Client: The target is the PadR N-terminal domain-containing protein from Micromonosporaceae, a presumed transcription regulator.
Target sequence: MADQDGSNGGDRQTQLLRGALDMCLLALLDKEPAHGYELVRRLEVTGFEGVGYGTIYPLLTRMRRLNLVADEMQASPSGPPRKVYAPTAAGRERLHAWREQWTRFVDTVNSALTTPDTDSPRS
The starting point is a 93-residue minibinder.
Starting design: NNFFDILMKKLQKEAKEDDDNEELLEELQQLLKMYKKAKKKLKKLKKKAKKNGGSGELIEEIQEEIDDAEALEEILEIFIFWYEEKMKKKKKQ

Predicted complex (target, then binder):
């Protein structure tokens, strides 16, 4: 299990991923509409850990309340029908803005974390 | 990771077993009533917190609990409906 203690990876990584989870979820839906089961699996492949239905469905409900996603019932051959989620037009606009905001955030952080080519002597 | 995930595992297991579990159906219906009632209480709490000048963080925390309850209600309603239809088909046979 990748769910470590909170000293090094768990606390900070969890906080960072939680702040990006809604953006990542919306981006995944923009690539391909999906049921909640598929979203959990795709998030795990992306690198999210400890994200299950208890996290995803409330987040999807929130996004629907904010008109960022819409859902449609889809029949299932061997079980209850499932909701398929996809972004609305407003959701796609929000995703575009979030991508720009994220890019600026990443550039800022990377600038601080990147070891510049300074103080190195020249021959 | 909590009650929601445990419930989803139970519902998925029950759907696979293809048996009649009227006790489970009744339990799910009672659980749905409980969450509808809790959601009403949370909405009233949110309104009261806004009136009393509650912080934006507090209001958002209450809203997150409302969203949690709504998500669970929707899952319960889908499964209850599906299971009731399944039981109707078996009784006709």
């Amino acid at each position: 299990m990748a769910d470590q203690d909170g000293s090094n990876g768990g606390d900070r990584q969890t906080q960072l991923l939680r702040g990006a989870l809604d953006m990542c979820l919306l981006a995944l839906l923009d690539k391909e509409p999906a049921h909640g089961y598929e979203l959990v699996r795709r998030l795990e492949v992306t690198g999210f850990e400890g994200v299950g239905y208890g996290t995803i469905y409330p987040l999807l409900t929130r996004m629907r309340r904010l008109n960022l996603v819409a859902d449609e019932m889809q029949a299932s051959p061997s079980g209850p029908p499932r909701k398929v989620y996809a972004p609305t037009a407003a959701g796609r606009e929000r995703l575009h803005a979030w991508r720009e905001q994220w890019t600026r955030f990443v550039d800022t952080v990377n600038s601080a974390l990147t070891t510049p080519d300074t103080d190195s002597p020249r021959s | 990771n909590n009650f929601f995930d445990i419930l989803m595992k139970k519902l998925q297991k029950e759907a696979k077993e293809d048996d009649d579990n009227e006790e489970l159906l009744e339990e799910l219906q009672q659980l749905l009533k409980m969450y509808k009632k809790a959601k009403k209480k949370l909405k009233k709490l949110k309104k009261k917190a806004k009136k009393n000048g509650g912080s934006g963080e507090l209001i958002e925390e209450i809203q997150e609990e409302i969203d949690d309850a709504e998500a669970l209600e929707e899952i319960l309603e889908i499964f209850i409906f599906w299971y009731e239809e399944k039981m109707k088909k078996k009784k006709k046979q």
How does it sit on the target?

Consultant: Its first and third helices do the touching. On helix 1, the binder's F4 rests against the target's Y53, G54 and Y57, M8 against Y53, D5 hydrogen-bonds to the backbone of Y53 and G54, and Q12 hydrogen-bonds to Y53. On helix 3, A71 and I75 meet Y57, and D67 and E74 form salt bridges with target bases: D67 with R65, E74 with R64 and K83. Near the end, I78 lies against M73, P81 and K83, while W82 covers the G79-P80-P81 loop. All of this is computed: the structures are models, and the binding effects are predictions scored from them, not measurements.

Client: Take D5E together with E60Q. Does that variant still hold onto the target as well as before?

Consultant: No, it is predicted to hold on far less well, so the starting design remains the best so far. D5 hydrogen-bonds to the backbone of the target's Y53 and G54, while E60 only grazes R62. The model finds no placement it trusts for the variant, so its new contacts are unknown. Glutamate keeps the charge but is longer, which may not suit that spot; with two mutations together, the blame can't be assigned.

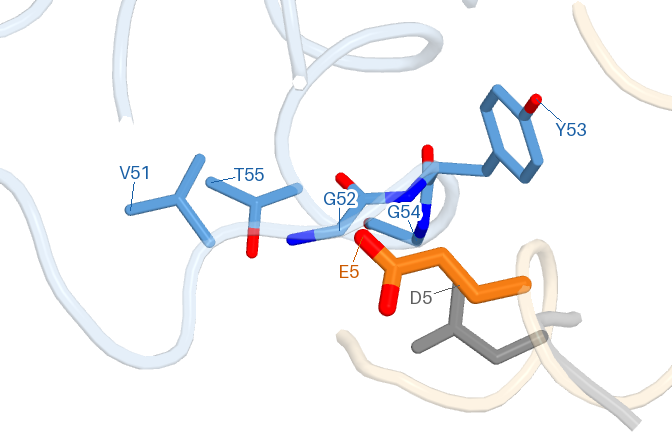
D5E beside the target's Y53 and G54, laid onto the earlier design's pose, with the old side chain gray, the new one orange and the target's residues blue. In every panel, a dashed line is a polar contact in that particular model; the text counts only contacts that most of the models share.

Client: Before I put M8F on the order sheet, tell me: does it hurt binding to the target?

Consultant: Yes, binding is predicted to suffer, and the best design so far keeps M8. The methionine sits against the target's Y53. The phenylalanine reaches both Y53 and Y57, and the binder's E60 picks up a salt bridge with R65. On paper that is more contact, so the contacts don't explain the loss.

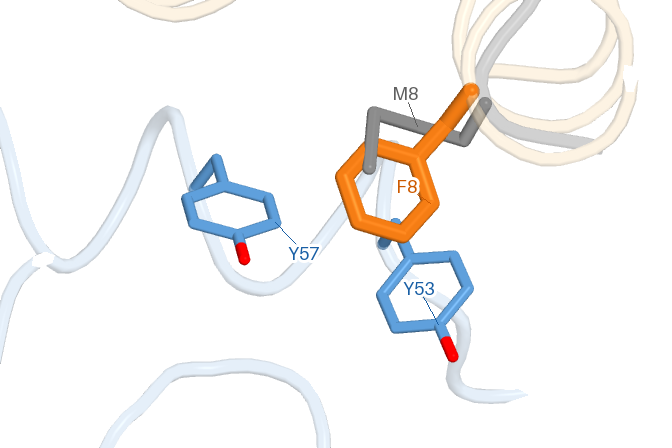
M8F next to the target's Y53 and Y57.

Client: Does E74V make this binder stickier to the target?

Consultant: No, much less sticky, by prediction, and E74 stays. That glutamate forms salt bridges with the target's R64 and K83. Valine has no charge to offer either one, which probably accounts for the drop, though the variant has no reliable modelled pose to inspect.

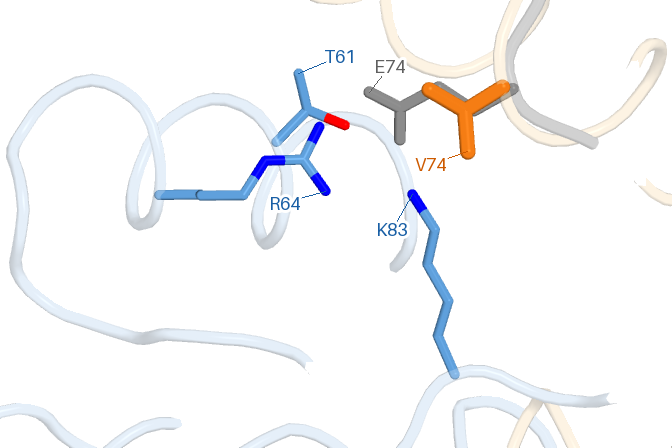
E74V near the target's R64 and K83, laid onto the earlier design's pose.

Client: What about I78F: does that variant still hold onto the target as well as before?

Consultant: No, the prediction is a far weaker hold, so I78 stays. The isoleucine nestles against the target's M73, P81 and K83. Phenylalanine is also greasy but larger, and the likely trouble is fitting that bulk; the model can't settle on a pose that would show it.

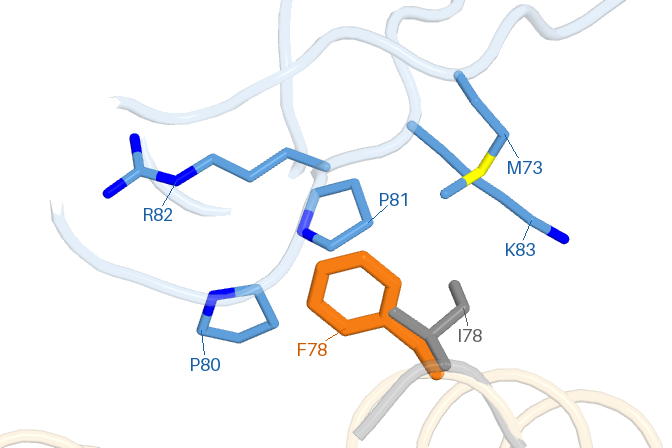
I78F near the target's M73, P81 and K83, laid onto the earlier design's pose.

Client: Before I put D5Y plus E70Y on the order sheet, tell me: does the pair hurt binding to the target?

Consultant: Yes, predicted binding suffers badly, and the best design so far is unchanged. D5 makes those hydrogen bonds to the backbone of Y53 and G54, and E70 lies against the target's T61. Both mutations swap a small or medium acid for a bulky aromatic, and either could be at fault. No dependable pose comes out to separate them.

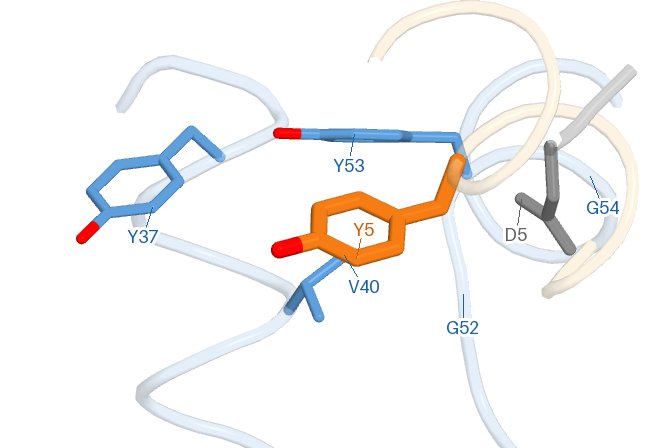
D5Y around the target's Y53 and G54, laid onto the earlier design's pose.

Client: Does A71L make this binder stickier to the target?

Consultant: No, far less sticky, according to the predictions, and A71 is kept. The alanine sits close to the target's Y57 and P58. Leucine is considerably larger, so crowding is a reasonable inference, but the variant's own interface can't be modelled with confidence.

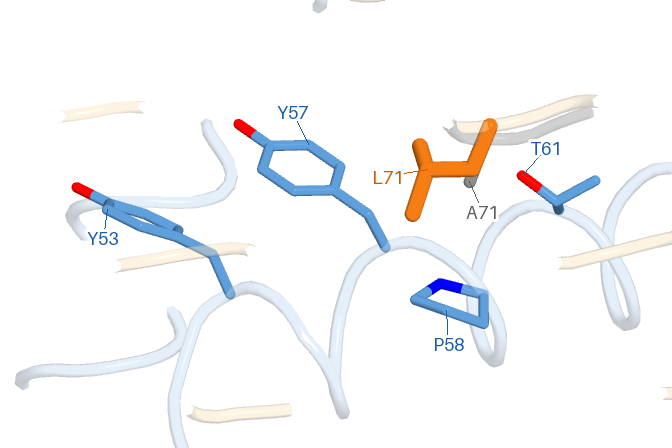
A71L near the target's Y57 and P58, laid onto the earlier design's pose.

Client: Back to position 74 with E74D. Does that variant still hold onto the target as well as before?

Consultant: Yes, just as well, by prediction; with no gain, the best design so far keeps E74. The shorter aspartate holds its salt bridge with the target's K83 but loses the one with R64. Set beside the valine result, this suggests that an acid here matters more than its exact length.

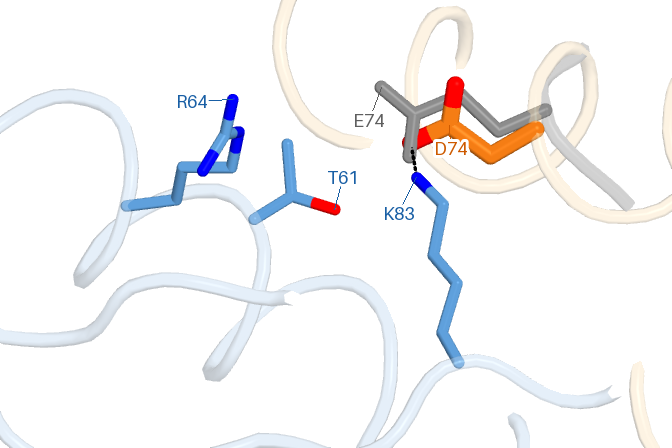
E74D beside the target's K83 and R64.

Client: Before I put F4D on the order sheet, tell me: does it hurt binding to the target?

Consultant: Yes, the predicted loss is large, and F4 stays. Its aromatic ring lies against the target's Y53, G54 and Y57. Aspartate is small and charged, a poor substitute among tyrosines, which is the probable reason. Again the model offers no pose worth reading contacts from.

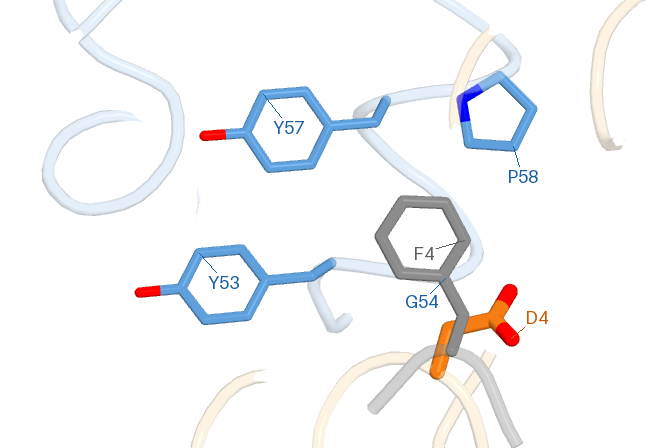
F4D by the target's Y53, G54 and Y57, laid onto the earlier design's pose.

Client: Does F4Y with E70Y make this binder stickier to the target?

Consultant: No, much less sticky, in the model's estimate, so neither mutation is carried forward. Tyrosine at 4 would remain aromatic against Y53, G54 and Y57, whereas tyrosine at 70 replaces an acid beside the target's T61. That makes E70Y the likelier culprit, but this pair alone can't prove it, and the pose is not trustworthy.

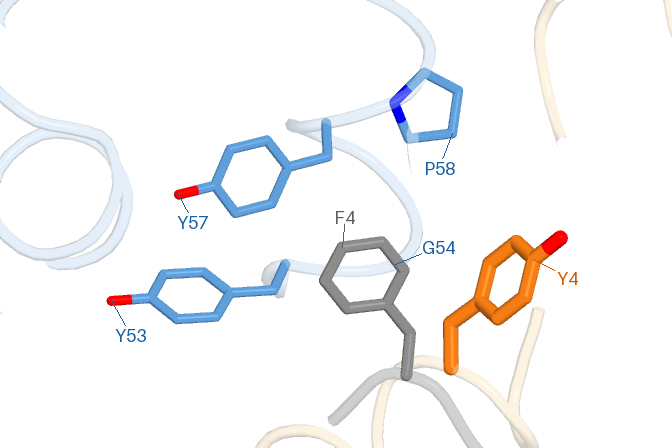
F4Y at the target's Y53, G54 and Y57.

Client: Now three together: E60D, E64L and E74L. Does that variant still hold onto the target as well as before?

Consultant: No, a far poorer hold is predicted, and the best design so far stands. E60 and E64 have only slight contact with the target, around R62 and, for E64, R18 too. E74 is the one with salt bridges, to R64 and K83. Losing its charge fits the valine result, but the three changes aren't separated, and the new contacts can't be read.

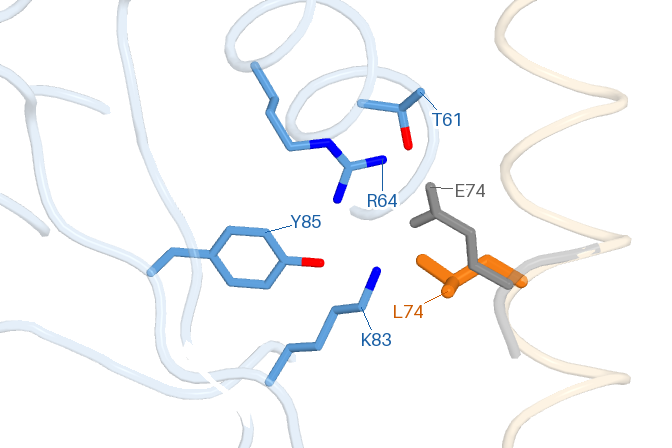
E74L near the target's R64 and K83, laid onto the earlier design's pose.

Client: Before I put D67I and E74P on the order sheet, tell me: do they hurt binding to the target?

Consultant: Yes, severely, as predicted, and both acids remain. D67 touches the target's R62 and forms a salt bridge with R65; E74 pairs with R64 and K83. The variant removes two negative charges facing a basic patch, and proline also tends to disrupt helices. Any of these could be responsible, and no sound pose helps to choose.

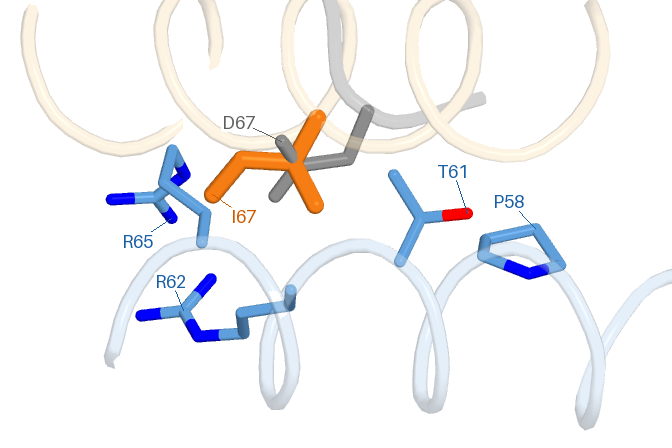
D67I by the target's R62 and R65, laid onto the earlier design's pose.

Client: Does Q12M make this binder stickier to the target?

Consultant: Yes, stickier, by prediction, and M12 joins the best design so far. The glutamine had a hydrogen bond to the target's Y53. The methionine gives that up and rests against both Y37 and Y53 instead. A flexible, greasy side chain probably suits two aromatic neighbors better than a single polar contact does.

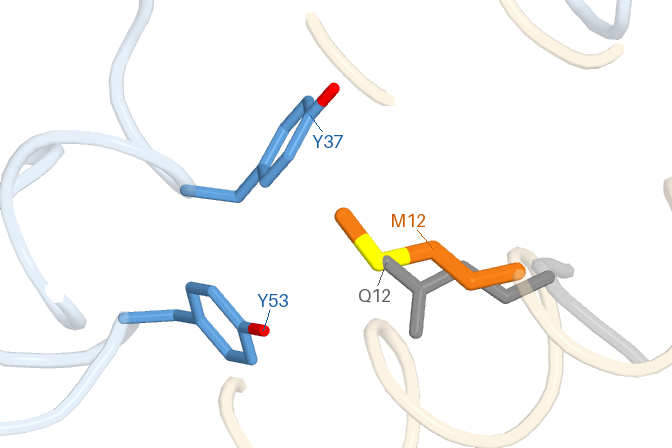
Q12M against the target's Y37 and Y53.

Client: With M12 in place, does the Q63E variant still hold onto the target as well as before?

Consultant: No, it is expected to hold on far less well, and Q63 stays. The glutamine lies against the target's R65. A negative charge beside an arginine ought to be welcome, so simple chemistry doesn't explain this, and the model gives no firm pose that might.

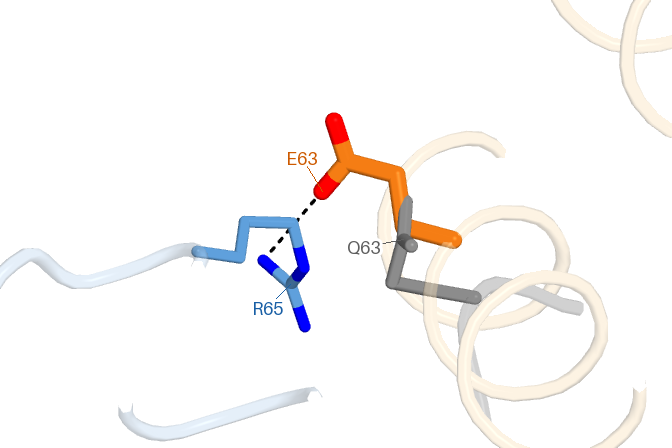
Q63E beside the target's R65.

Client: Before I put F4Y, E64D and D68K on the order sheet, tell me: do they hurt binding to the target?

Consultant: No, they are predicted to help, and all three are carried forward. Y4 keeps the contacts with the target's Y53, G54 and Y57 and adds P58. D64 still only brushes R62, and K68 lies against P58 as D68 did. The trio shares the credit, though it does show that tyrosine at 4 can sit in a better design.

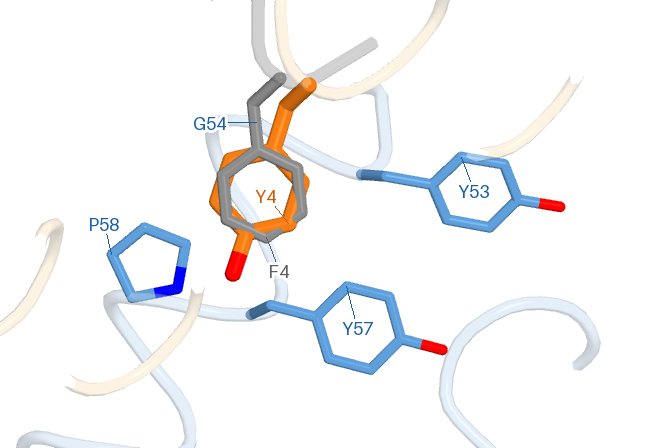
F4Y with the target's Y53, G54, Y57 and P58.

Client: Does A71S make this binder stickier to the target?

Consultant: Yes, stickier, the predictions say, so S71 enters the best design so far. The serine keeps the contact with the target's Y57 but drops P58. Elsewhere, the binder's M8 now reaches Y57 and E70 gains a salt bridge with R64. Serine is nearly as small as alanine, so it plausibly fits where leucine did not.

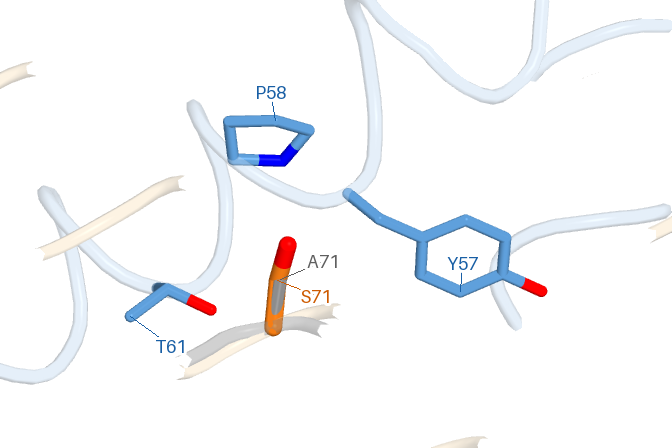
A71S beside the target's Y57 and P58.

Client: Does the I75Q variant still hold onto the target as well as before?

Consultant: No, it holds on less well in the predictions, and I75 stays for now. Both side chains lie against the target's Y57. What changes is elsewhere: D5 loses its hydrogen bond to the backbone of G54, and M8 loses Y57. Swapping a greasy side chain for a polar one may loosen the fit there.

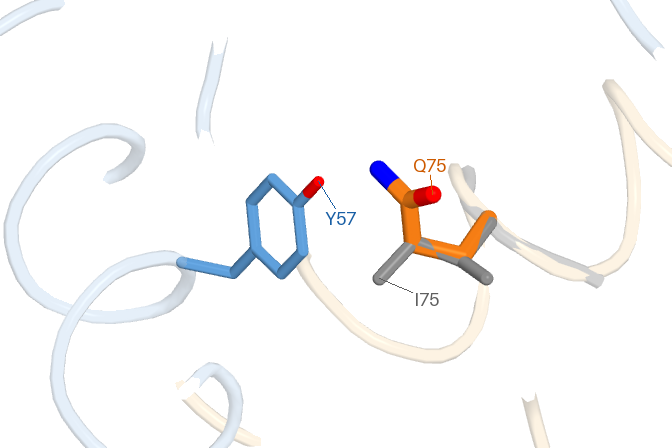
I75Q against the target's Y57.

Client: Before I put A15F and Q63N on the order sheet, tell me: do they hurt binding to the target?

Consultant: Yes, a large loss is predicted, and neither is kept. A15 sits against the target's P80, but F15 finds no lasting contact. N63 still touches R65. D5 also loses G52 and its hydrogen bond to the backbone of G54, and I78 loses P81. The bulk of F15 may push things out of place, though the pair isn't separated.

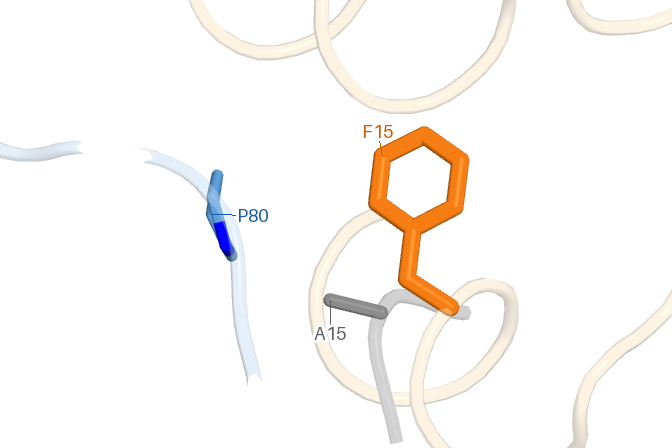
A15F near the target's P80.

Client: Does D18P, combined with I75Q, make this binder stickier to the target?

Consultant: Yes, stickier, by prediction, and both become part of the best design so far. Q75 again lies against the target's Y57. Position 18 is in a loop and has no steady contact with the target before or after. Since I75Q alone was predicted to weaken binding, the partner seems to matter, perhaps because proline stiffens the loop. D18P was never tried alone, so that stays a guess.

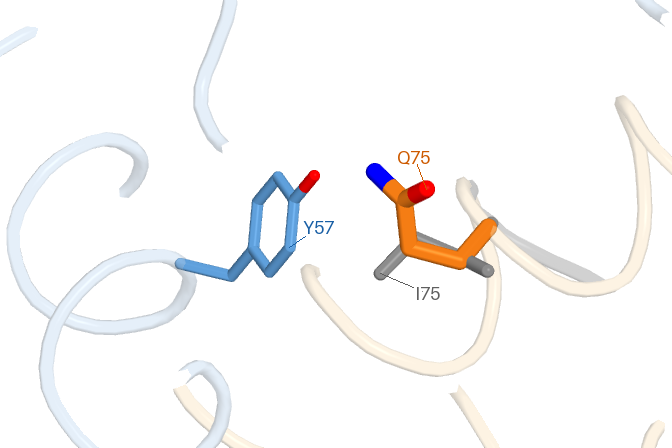
I75Q against the target's Y57, in the variant that also carries D18P.

Client: And E60Q with S71W: does that variant still hold onto the target as well as before?

Consultant: No, the predicted hold is far weaker, and the best design so far keeps E60 and S71. W71 touches the target's Y53 and Y57, where S71 met only Y57, and Q60 still just skims R62. But Y4 loses P58, M8 loses Y57 and D67 trades R62 for P58. The tryptophan's size probably disturbs its neighbors, though E60Q can't be excluded.

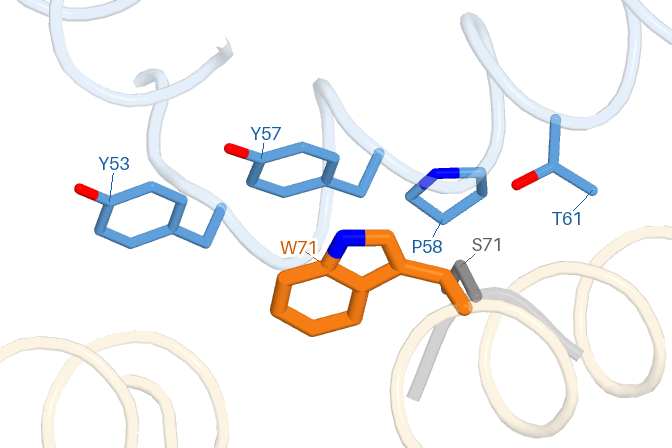
S71W near the target's Y53 and Y57.

Client: So which design comes out on top?

Consultant: The one carrying F4Y, Q12M, D18P, E64D, D68K, A71S and I75Q. It is predicted to bind far better than the starting design, with a confidently modelled interface. Whether it truly binds is unknown.
Final design: NNFYDILMKKLMKEAKEPDDNEELLEELQQLLKMYKKAKKKLKKLKKKAKKNGGSGELIEEIQDEIDKAESLEEQLEIFIFWYEEKMKKKKKQ

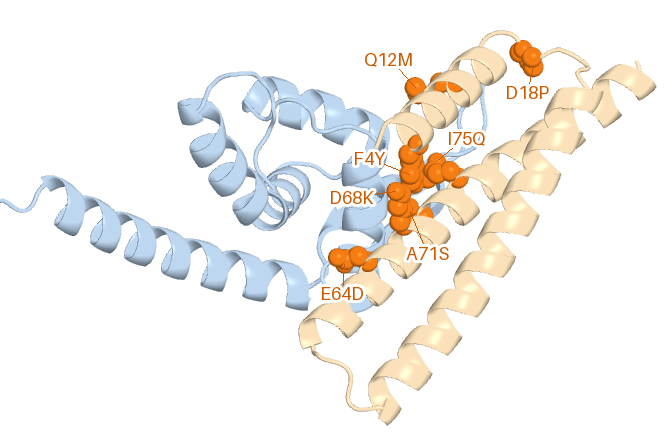
The whole final complex, with the target pale blue, the binder pale orange and the side chains that differ from the start shown as orange spheres.

Client: What does this target want from a binder, then?

Consultant: The predictions favor two helices with different jobs. Helix 1 faces the target's tyrosines. Position 4 needs an aromatic: phenylalanine and tyrosine both appear in good designs, while aspartate fails. Methionine is favored at 12 over glutamine, and at 8 over phenylalanine. Aspartate at 5 is worth keeping for its hydrogen bonds to the target's backbone, though both replacements were tried alongside other mutations.

Helix 3 faces the target's bases. Position 74 needs an acid, glutamate or aspartate, to pair with K83. Acids at 67 and 70 also look worth keeping, opposite R65 and R64, but their replacements never came alone. Not every spot near an arginine wants a charge, however: Q63 does better than glutamate.

Bulk is the thing to avoid. Position 71 favors something small, with serine ahead of alanine and leucine much worse; tryptophan also did badly, in a pair. Isoleucine at 78 is preferred to phenylalanine, and A15 is best left small, with the caveat that its one replacement came with Q63N. Treat glutamine at 75 as favorable only alongside proline at 18. W82, which covers the G79-P80-P81 loop, was never varied, so keeping it is the cautious choice.